A phenylalanine on a strand of the target marks this site, alongside a helix bearing a leucine and acidic side chains. The target is an Lrp/AsnC family transcriptional regulator from Trinickia, possibly one domain of it, and the binder is an 88-residue helical minibinder. All structures and outcomes here are computed, and none has been measured.

Target: MRRVILDTKDVQILDALQKDGRLTNAELAQSLGMSPSPCWRRVQRLEQIGVIRGYHADVDRQRVGLGVLAFVRASIDSFSEVEASRFAERIQGFEHVVACYQVAGEVDYLLQIVAADLDSYESTVVDLRRIPGIRSMHTMFVLNEIKSPAGLPVRPTLEDEA

Starting binder: SAEEEMARYTPEEQELMEEIRAILRSGLPVDELAAAVKEALAEAGVTSPVGVLKILLMLYLIMMEDPDADPERRRVLKDLADDVRRRQ

Structure prediction before any mutation:
Amino acid sequence: MRRVILDTKDVQILDALQKDGRLTNAELAQSLGMSPSPCWRRVQRLEQIGVIRGYHADVDRQRVGLGVLAFVRASIDSFSEVEASRFAERIQGFEHVVACYQVAGEVDYLLQIVAADLDSYESTVVDLRRIPGIRSMHTMFVLNEIKSPAGLPVRPTLEDEA
Amino acid sequence: SAEEEMARYTPEEQELMEEIRAILRSGLPVDELAAAVKEALAEAGVTSPVGVLKILLMLYLIMMEDPDADPERRRVLKDLADDVRRRQ
């Protein structure tokens, strides 16, 4: 996807909505010193061009009983495009794998796993090890979340970038 | 490996982990192991939840990779770690 052009008002809208996605158009417009109709059109454009991908509840994993958070570094025997596609398809079926990134470096994939307890975590890892081609997996348990995801630091497009 | 990652811990933490491993390999009844592990942590001054989890989860990972590890003794670490985490 290509970078889009964002002005100062677009960035202010994105900042506000990243903090509170339940703002009404009236509340958003008022907070930005904008008329409601122009504000609504900007939000609609940001949605239509895909800058705003959607709105979701931000769920506290500990309060819903998913107290174990781990990152798994995984290496596979083969790095062909076919093997990567098959791995990616298989990962979609693991509901407790909440993120998976193909990475550069000493390992091929970084998985983010949540579980209710260590028994559930073990079960997930056992099932993951059955994916063909996995050479190694190394768990890193999260001891403490120092900084939680807080949205993206969006800036207006500079003139020389446009 | 988990065993190799242990080397990144402080000498004091490594000594504590070896002490707990010795407790887990001892002749103590399984139902007494949790109390003995808790006592070793407390005597070493490891009292914060993060500090306790750091020790317990590293040992758990080591035992997960050991094919000769006794599943019941590994469960002691698992249950202790789950209990500490739930109290946070």

Mutations are always in the binder. Each variant is compared with the baseline, the best design so far.

## Variant 1

L57I/L61A/K78T alters both interface helices. On helix 4, Leu57 packs against target Leu118 and Phe141, and Leu61 against Thr139 and Phe141. On helix 5, Lys78 touches target Leu118 and forms salt bridges with Asp119 and Glu122. With these mutations, predicted affinity is far lower, and no reliable complex emerges. Lost packing and lost charge pairing could both contribute.

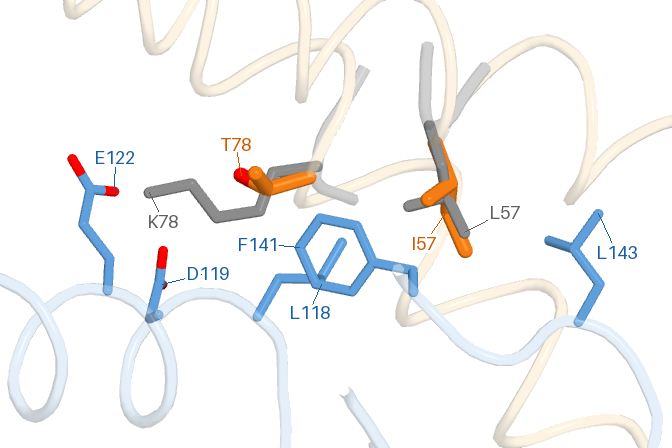
K78T and L57I near target Leu118, Asp119, Glu122 and Phe141, with old side chains gray, new ones orange and target residues blue. Each close-up shows one of several predicted models, with close polar atoms joined by dashes; the description keeps to bonds found in a majority of the models.

## Variant 2

In K54L/M64F/R85L, the outgoing Lys54 rests on target Leu143, Met64 grazes Glu122, and Arg85 lies against Gly67 and Val68. The modelled grip is about as tight as before. Leu54 keeps its contact and Phe64 packs on target Glu122 and Val125, but Leu85 only brushes its partners, so gains and losses may cancel.

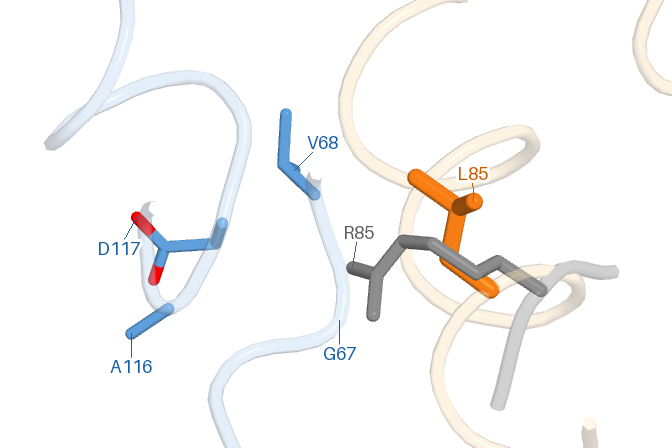
R85L beside target Gly67 and Val68.

## Variant 3

R85V alone shortens the helix 5 side chain lying on target Gly67 and Val68. It is expected to leave affinity intact. Val85 still meets Gly67, suggesting that arginine's length and charge are dispensable here.

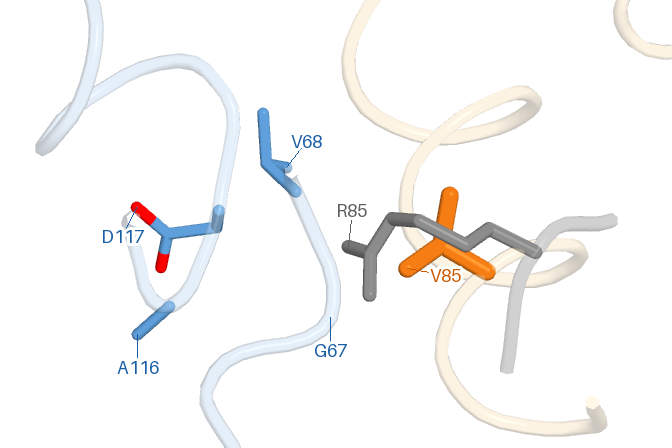
R85V near target Gly67 and Val68.

## Variant 4

E5Q/K54Y/L57I replaces Glu5, which skims target Arg73 from helix 1, Lys54 on Leu143, and Leu57 on Leu118 and Phe141. I'd call it a loser for predicted binding. The binder has no dependable placement. L57I recurs, and branching beside the backbone may fit poorly, but its effect is not isolated.

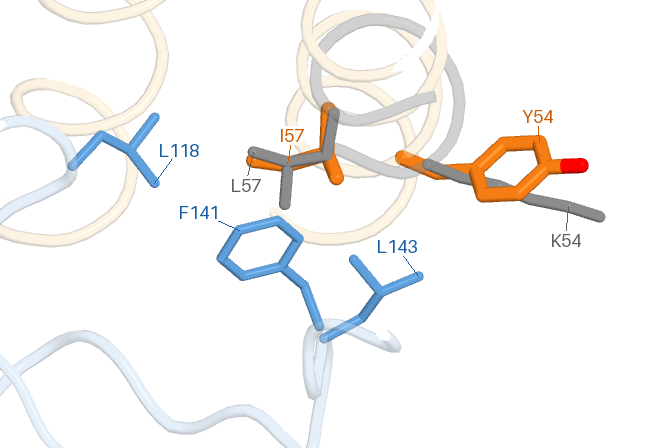
L57I and K54Y by target Leu118, Phe141 and Leu143.

## Variant 5

L57V/D82I/R86A changes Leu57 again, along with Asp82, which packs on target Asp117 and Leu118 and hydrogen-bonds to the Leu118 backbone, and Arg86, which grazes Asp117. Computed affinity falls sharply, with no trustworthy arrangement. Valine has less reach than leucine, and isoleucine's side chain cannot hydrogen-bond; either could matter.

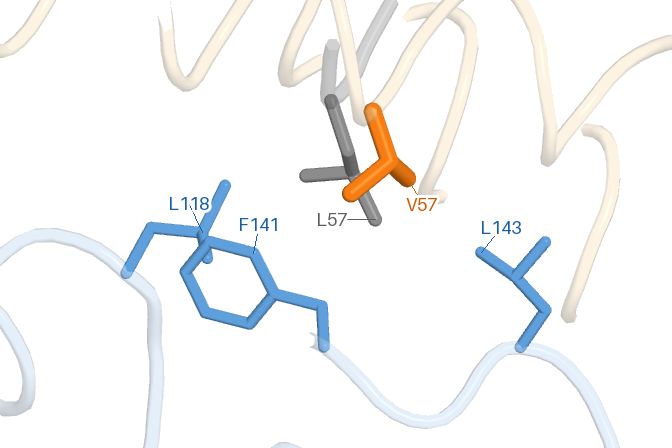
L57V facing target Leu118, Phe141 and Leu143.

## Variant 6

L61A/A81L/R85T replaces Leu61 on target Thr139 and Phe141, Ala81 at the edge of Leu118, and Arg85 on Gly67 and Val68. The predicted grip is looser, and the docking is uncertain. Alanine probably leaves a gap over the target strand, though crowding by Leu81 is also possible.

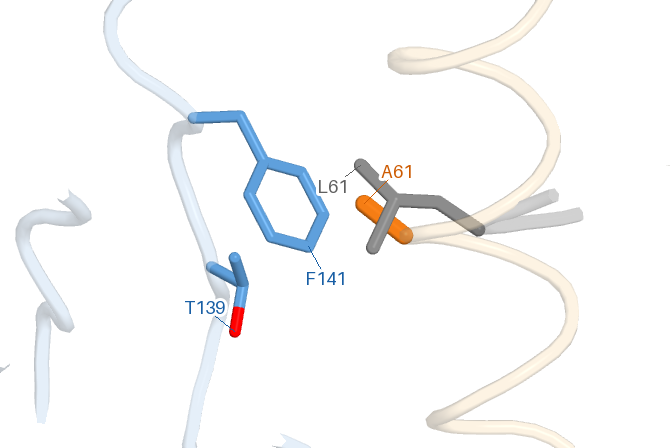
L61A opposite target Thr139 and Phe141.

## Variant 7

In Y60F/I62V/R75Q, the original Tyr60 packs on target Phe141 and Glu122 and hydrogen-bonds to the latter, Ile62 has no lasting target contact, and Arg75 pairs with Asp119. The combination is expected to raise affinity and becomes the baseline. Phe60 keeps the packing without the hydroxyl, and Gln75 hydrogen-bonds to Asp119. The lost polar interactions may not have repaid the cost of shedding water, but the contacts do not clearly explain the gain.

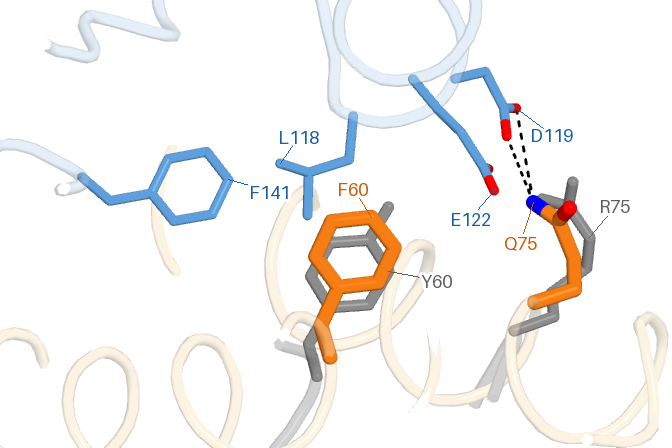
Y60F and R75Q with target Asp119, Glu122 and Phe141.

## Variant 8

E5D/L57F/R74Q changes Glu5 near target Arg73, Leu57 on Leu118 and Phe141, and Arg74, a helix 5 salt-bridge partner of Glu122. I'd call it neutral for predicted binding. Asp5 pairs with Arg73 and Phe57 extends to target Leu143, while Gln74 hardly meets Glu122. A ring evidently fits at 57, with any benefit perhaps offset elsewhere.

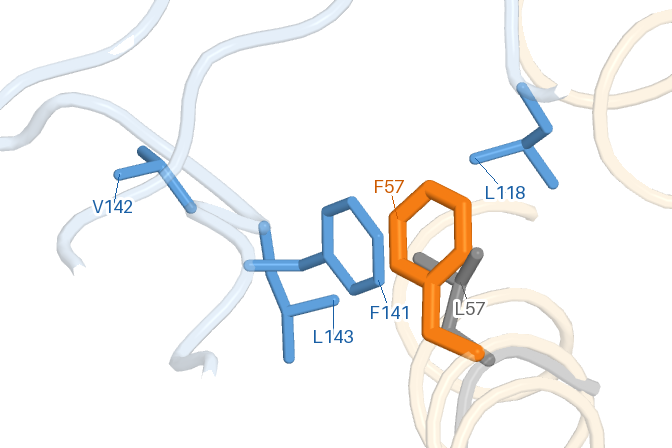
L57F among target Leu118, Phe141 and Leu143.

## Variant 9

L53A/L57E/A81Q replaces Leu57 and the lighter contacts of Leu53 with target Leu143 and Ala81 with Leu118. Predicted affinity is much lower, and the complex is unresolved. Glutamate at 57 is the likely culprit, since burying a charge against target Leu118 and Phe141 would be costly.

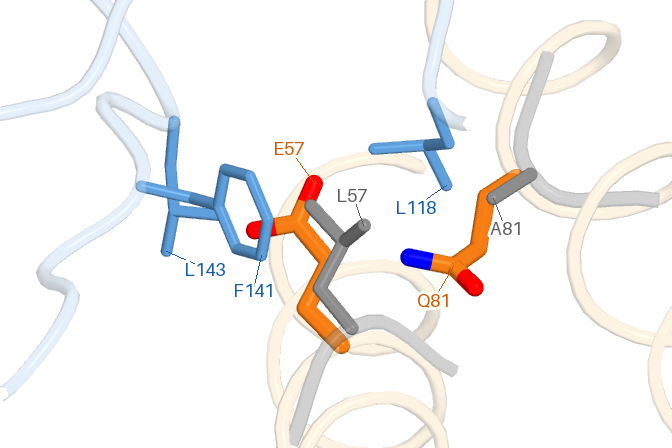
L57E and A81Q near target Leu118 and Phe141.

## Variant 10

In M64F/R74M/R85V, the outgoing Met64 packs on target Glu122, Arg74 pairs with it, and Arg85 touches Gly67 and, in this baseline, hydrogen-bonds to its backbone. The modelled grip is essentially unchanged. Phe64 spreads onto target Val125 and Val126, Met74 only skims Glu122, and Val85 stays on Gly67. The added packing may just replace the lost polar interactions.

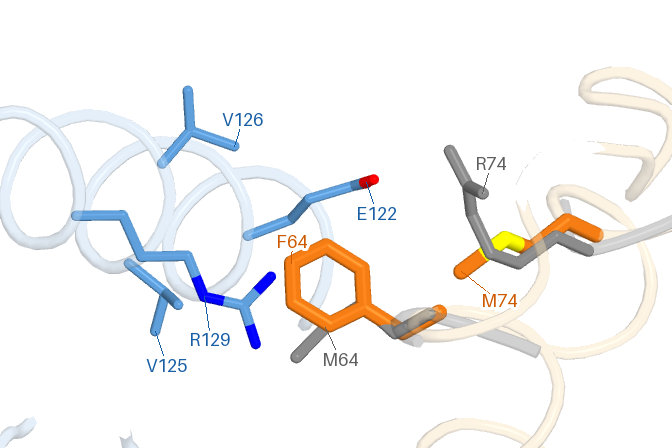
M64F and R74M along target Glu122, Val125 and Val126.

## Variant 11

S1H/M64N/K78Q changes Ser1, which brushes target His138, Met64 on Glu122, and Lys78, which crosses Leu118 to pair with Asp119 and Glu122. It is expected to lower affinity greatly. No convincing complex forms in the prediction. As in variant 1, removing the charge at 78 is a plausible cause, though Asn64 also gives up nonpolar surface.

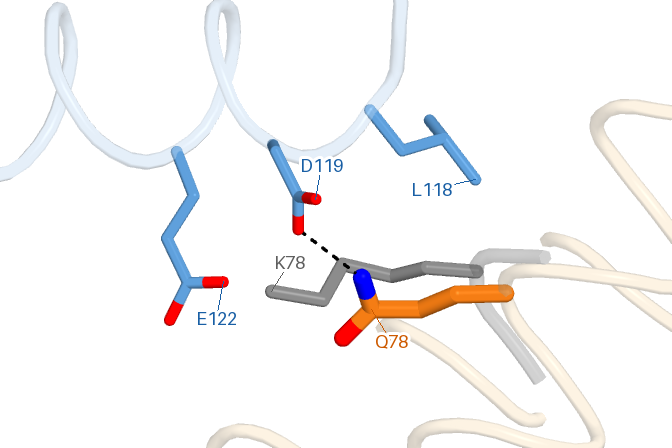
K78Q opposite target Leu118, Asp119 and Glu122.

## Variant 12

R85K alone swaps the arginine bonded to the target Gly67 backbone for another cation. I'd call it a heavy loser for predicted binding. Lys85 shifts to target Val68, and binder Arg86 loses a salt bridge to Asp117. Yet variant 10 gives up that bridge and the backbone bond without penalty, so the contacts leave this large drop unexplained.

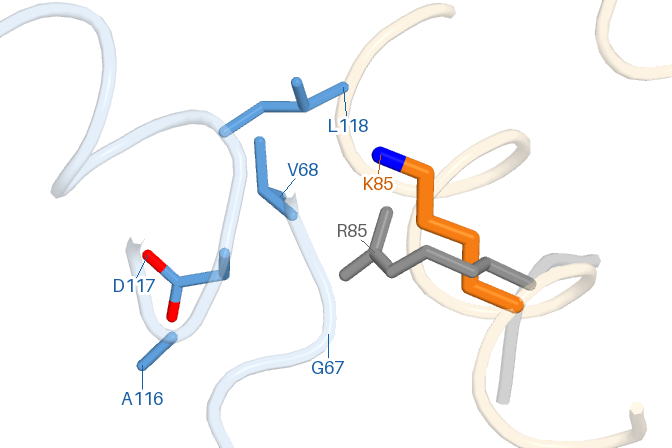
R85K near target Gly67, Val68 and Asp117.

## Variant 13

D31E/L57G/R85V replaces Asp31 on helix 3, without steady target contact, Leu57 on target Leu118 and Phe141, and Arg85 on Gly67. Computed affinity is far lower, with no credible binding geometry. Since Val85 is tolerated in earlier variants, suspicion falls on Gly57, which removes a packing side chain and tends to destabilize helices.

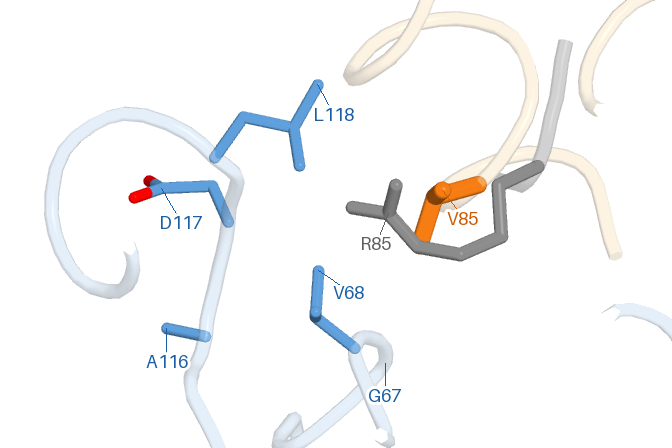
R85V beside target Gly67 and Val68.

## Variant 14

F60V/L61K/A81V changes Phe60 on target Glu122 and Phe141, Leu61 on Thr139 and Phe141, and Ala81 near Leu118. The predicted grip loosens. Val60 and Val81 pack on Leu118, while Lys61 hydrogen-bonds to the Thr139 backbone but approaches the positive target Arg73. Neither 60 nor 61 now covers Phe141, which, together with charge repulsion, probably outweighs the new contacts.

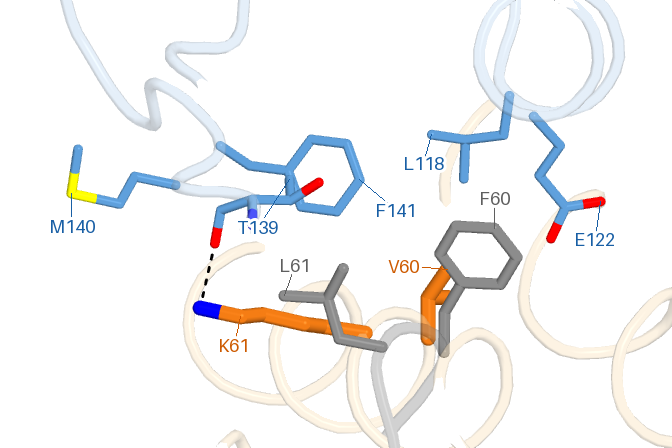
L61K and F60V around target Leu118, Thr139 and Phe141.

## Variant 15

S1H/R74K/R85I replaces Ser1 near target His138, Arg74 paired with Glu122, and Arg85 on Gly67. Affinity is expected to stay about level. His1 makes no persistent contact, Lys74 preserves the salt bridge, and Ile85 rests on Gly67, so the main interactions seem to survive.

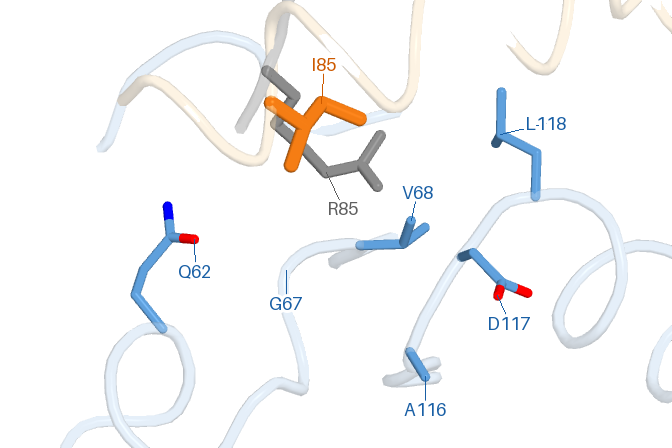
R85I next to target Gly67 and Val68.

## Variant 16

L57Y alone changes the leucine packed on target Leu118 and Phe141. I'd call it a winner for predicted binding, and it becomes the baseline. Tyr57 keeps both contacts and reaches target Leu143. Binder Phe60 and Met64 also settle onto target Leu118 and Val125 respectively, and binder Glu65 pairs with Arg129. The ring probably fills the nonpolar patch better. Phe57 makes the same contacts in variant 8, where accompanying mutations prevent a clean test of the hydroxyl.

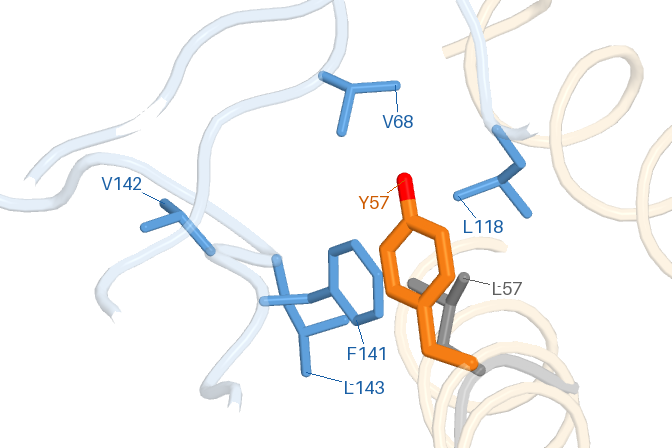
L57Y against target Leu118, Phe141 and Leu143.

## Variant 17

V50P/R74F/L77V replaces Val50 on target Leu143, Arg74 paired with Glu122, and Leu77, which has no stable target contact. Predicted affinity rises, and these mutations are kept. Phe74 packs on Glu122, Pro50 only grazes Leu143, and binder Phe60 gains target Tyr121, while Met64 leaves Val125. Better seating along the target helix may be responsible, but no single mutation can be credited.

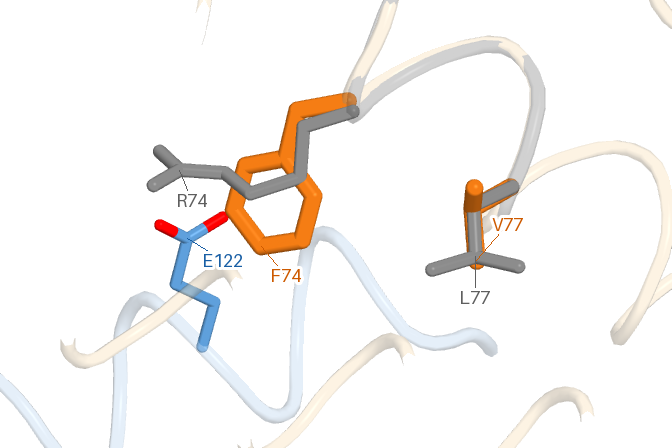
R74F and L77V, with target Glu122.

## What the target wants

Variant 17 is the best overall, carrying V50P/L57Y/Y60F/I62V/R74F/R75Q/L77V. Its interface is confidently modelled, and it is predicted to bind far better than the start.

Final binder: SAEEEMARYTPEEQELMEEIRAILRSGLPVDELAAAVKEALAEAGVTSPPGVLKILYMLFLVMMEDPDADPERFQVVKDLADDVRRRQ

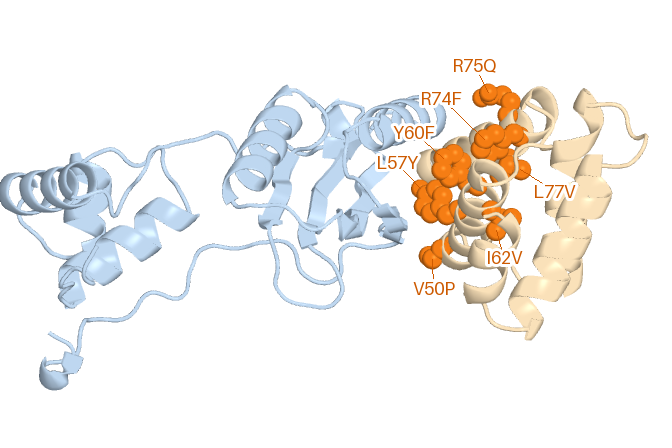
The final complex, with the target pale blue, the binder pale orange and side chains differing from the start as orange spheres.

The predictions favor generous nonpolar coverage of target Leu118, Phe141 and Leu143. Binder Tyr57, Phe60 and Leu61 surround Phe141, with Leu53 and Lys54 covering Leu143. Tyrosine at 57 is the only gain shown by a lone mutation. Variants with small, beta-branched or acidic residues at 57, valine at 60, or alanine or lysine at 61 all fare worse, although always alongside other changes.

Around that patch, the predictions favor keeping binder Lys78 between target Asp119 and Glu122, and Asp82 bonded to the Leu118 backbone. Other salt bridges appear replaceable: the best design has phenylalanine at 74 and glutamine at 75. Extra bulk at 64 brings no evident benefit. At 85, arginine or a branched nonpolar side chain is acceptable, while lysine is best avoided.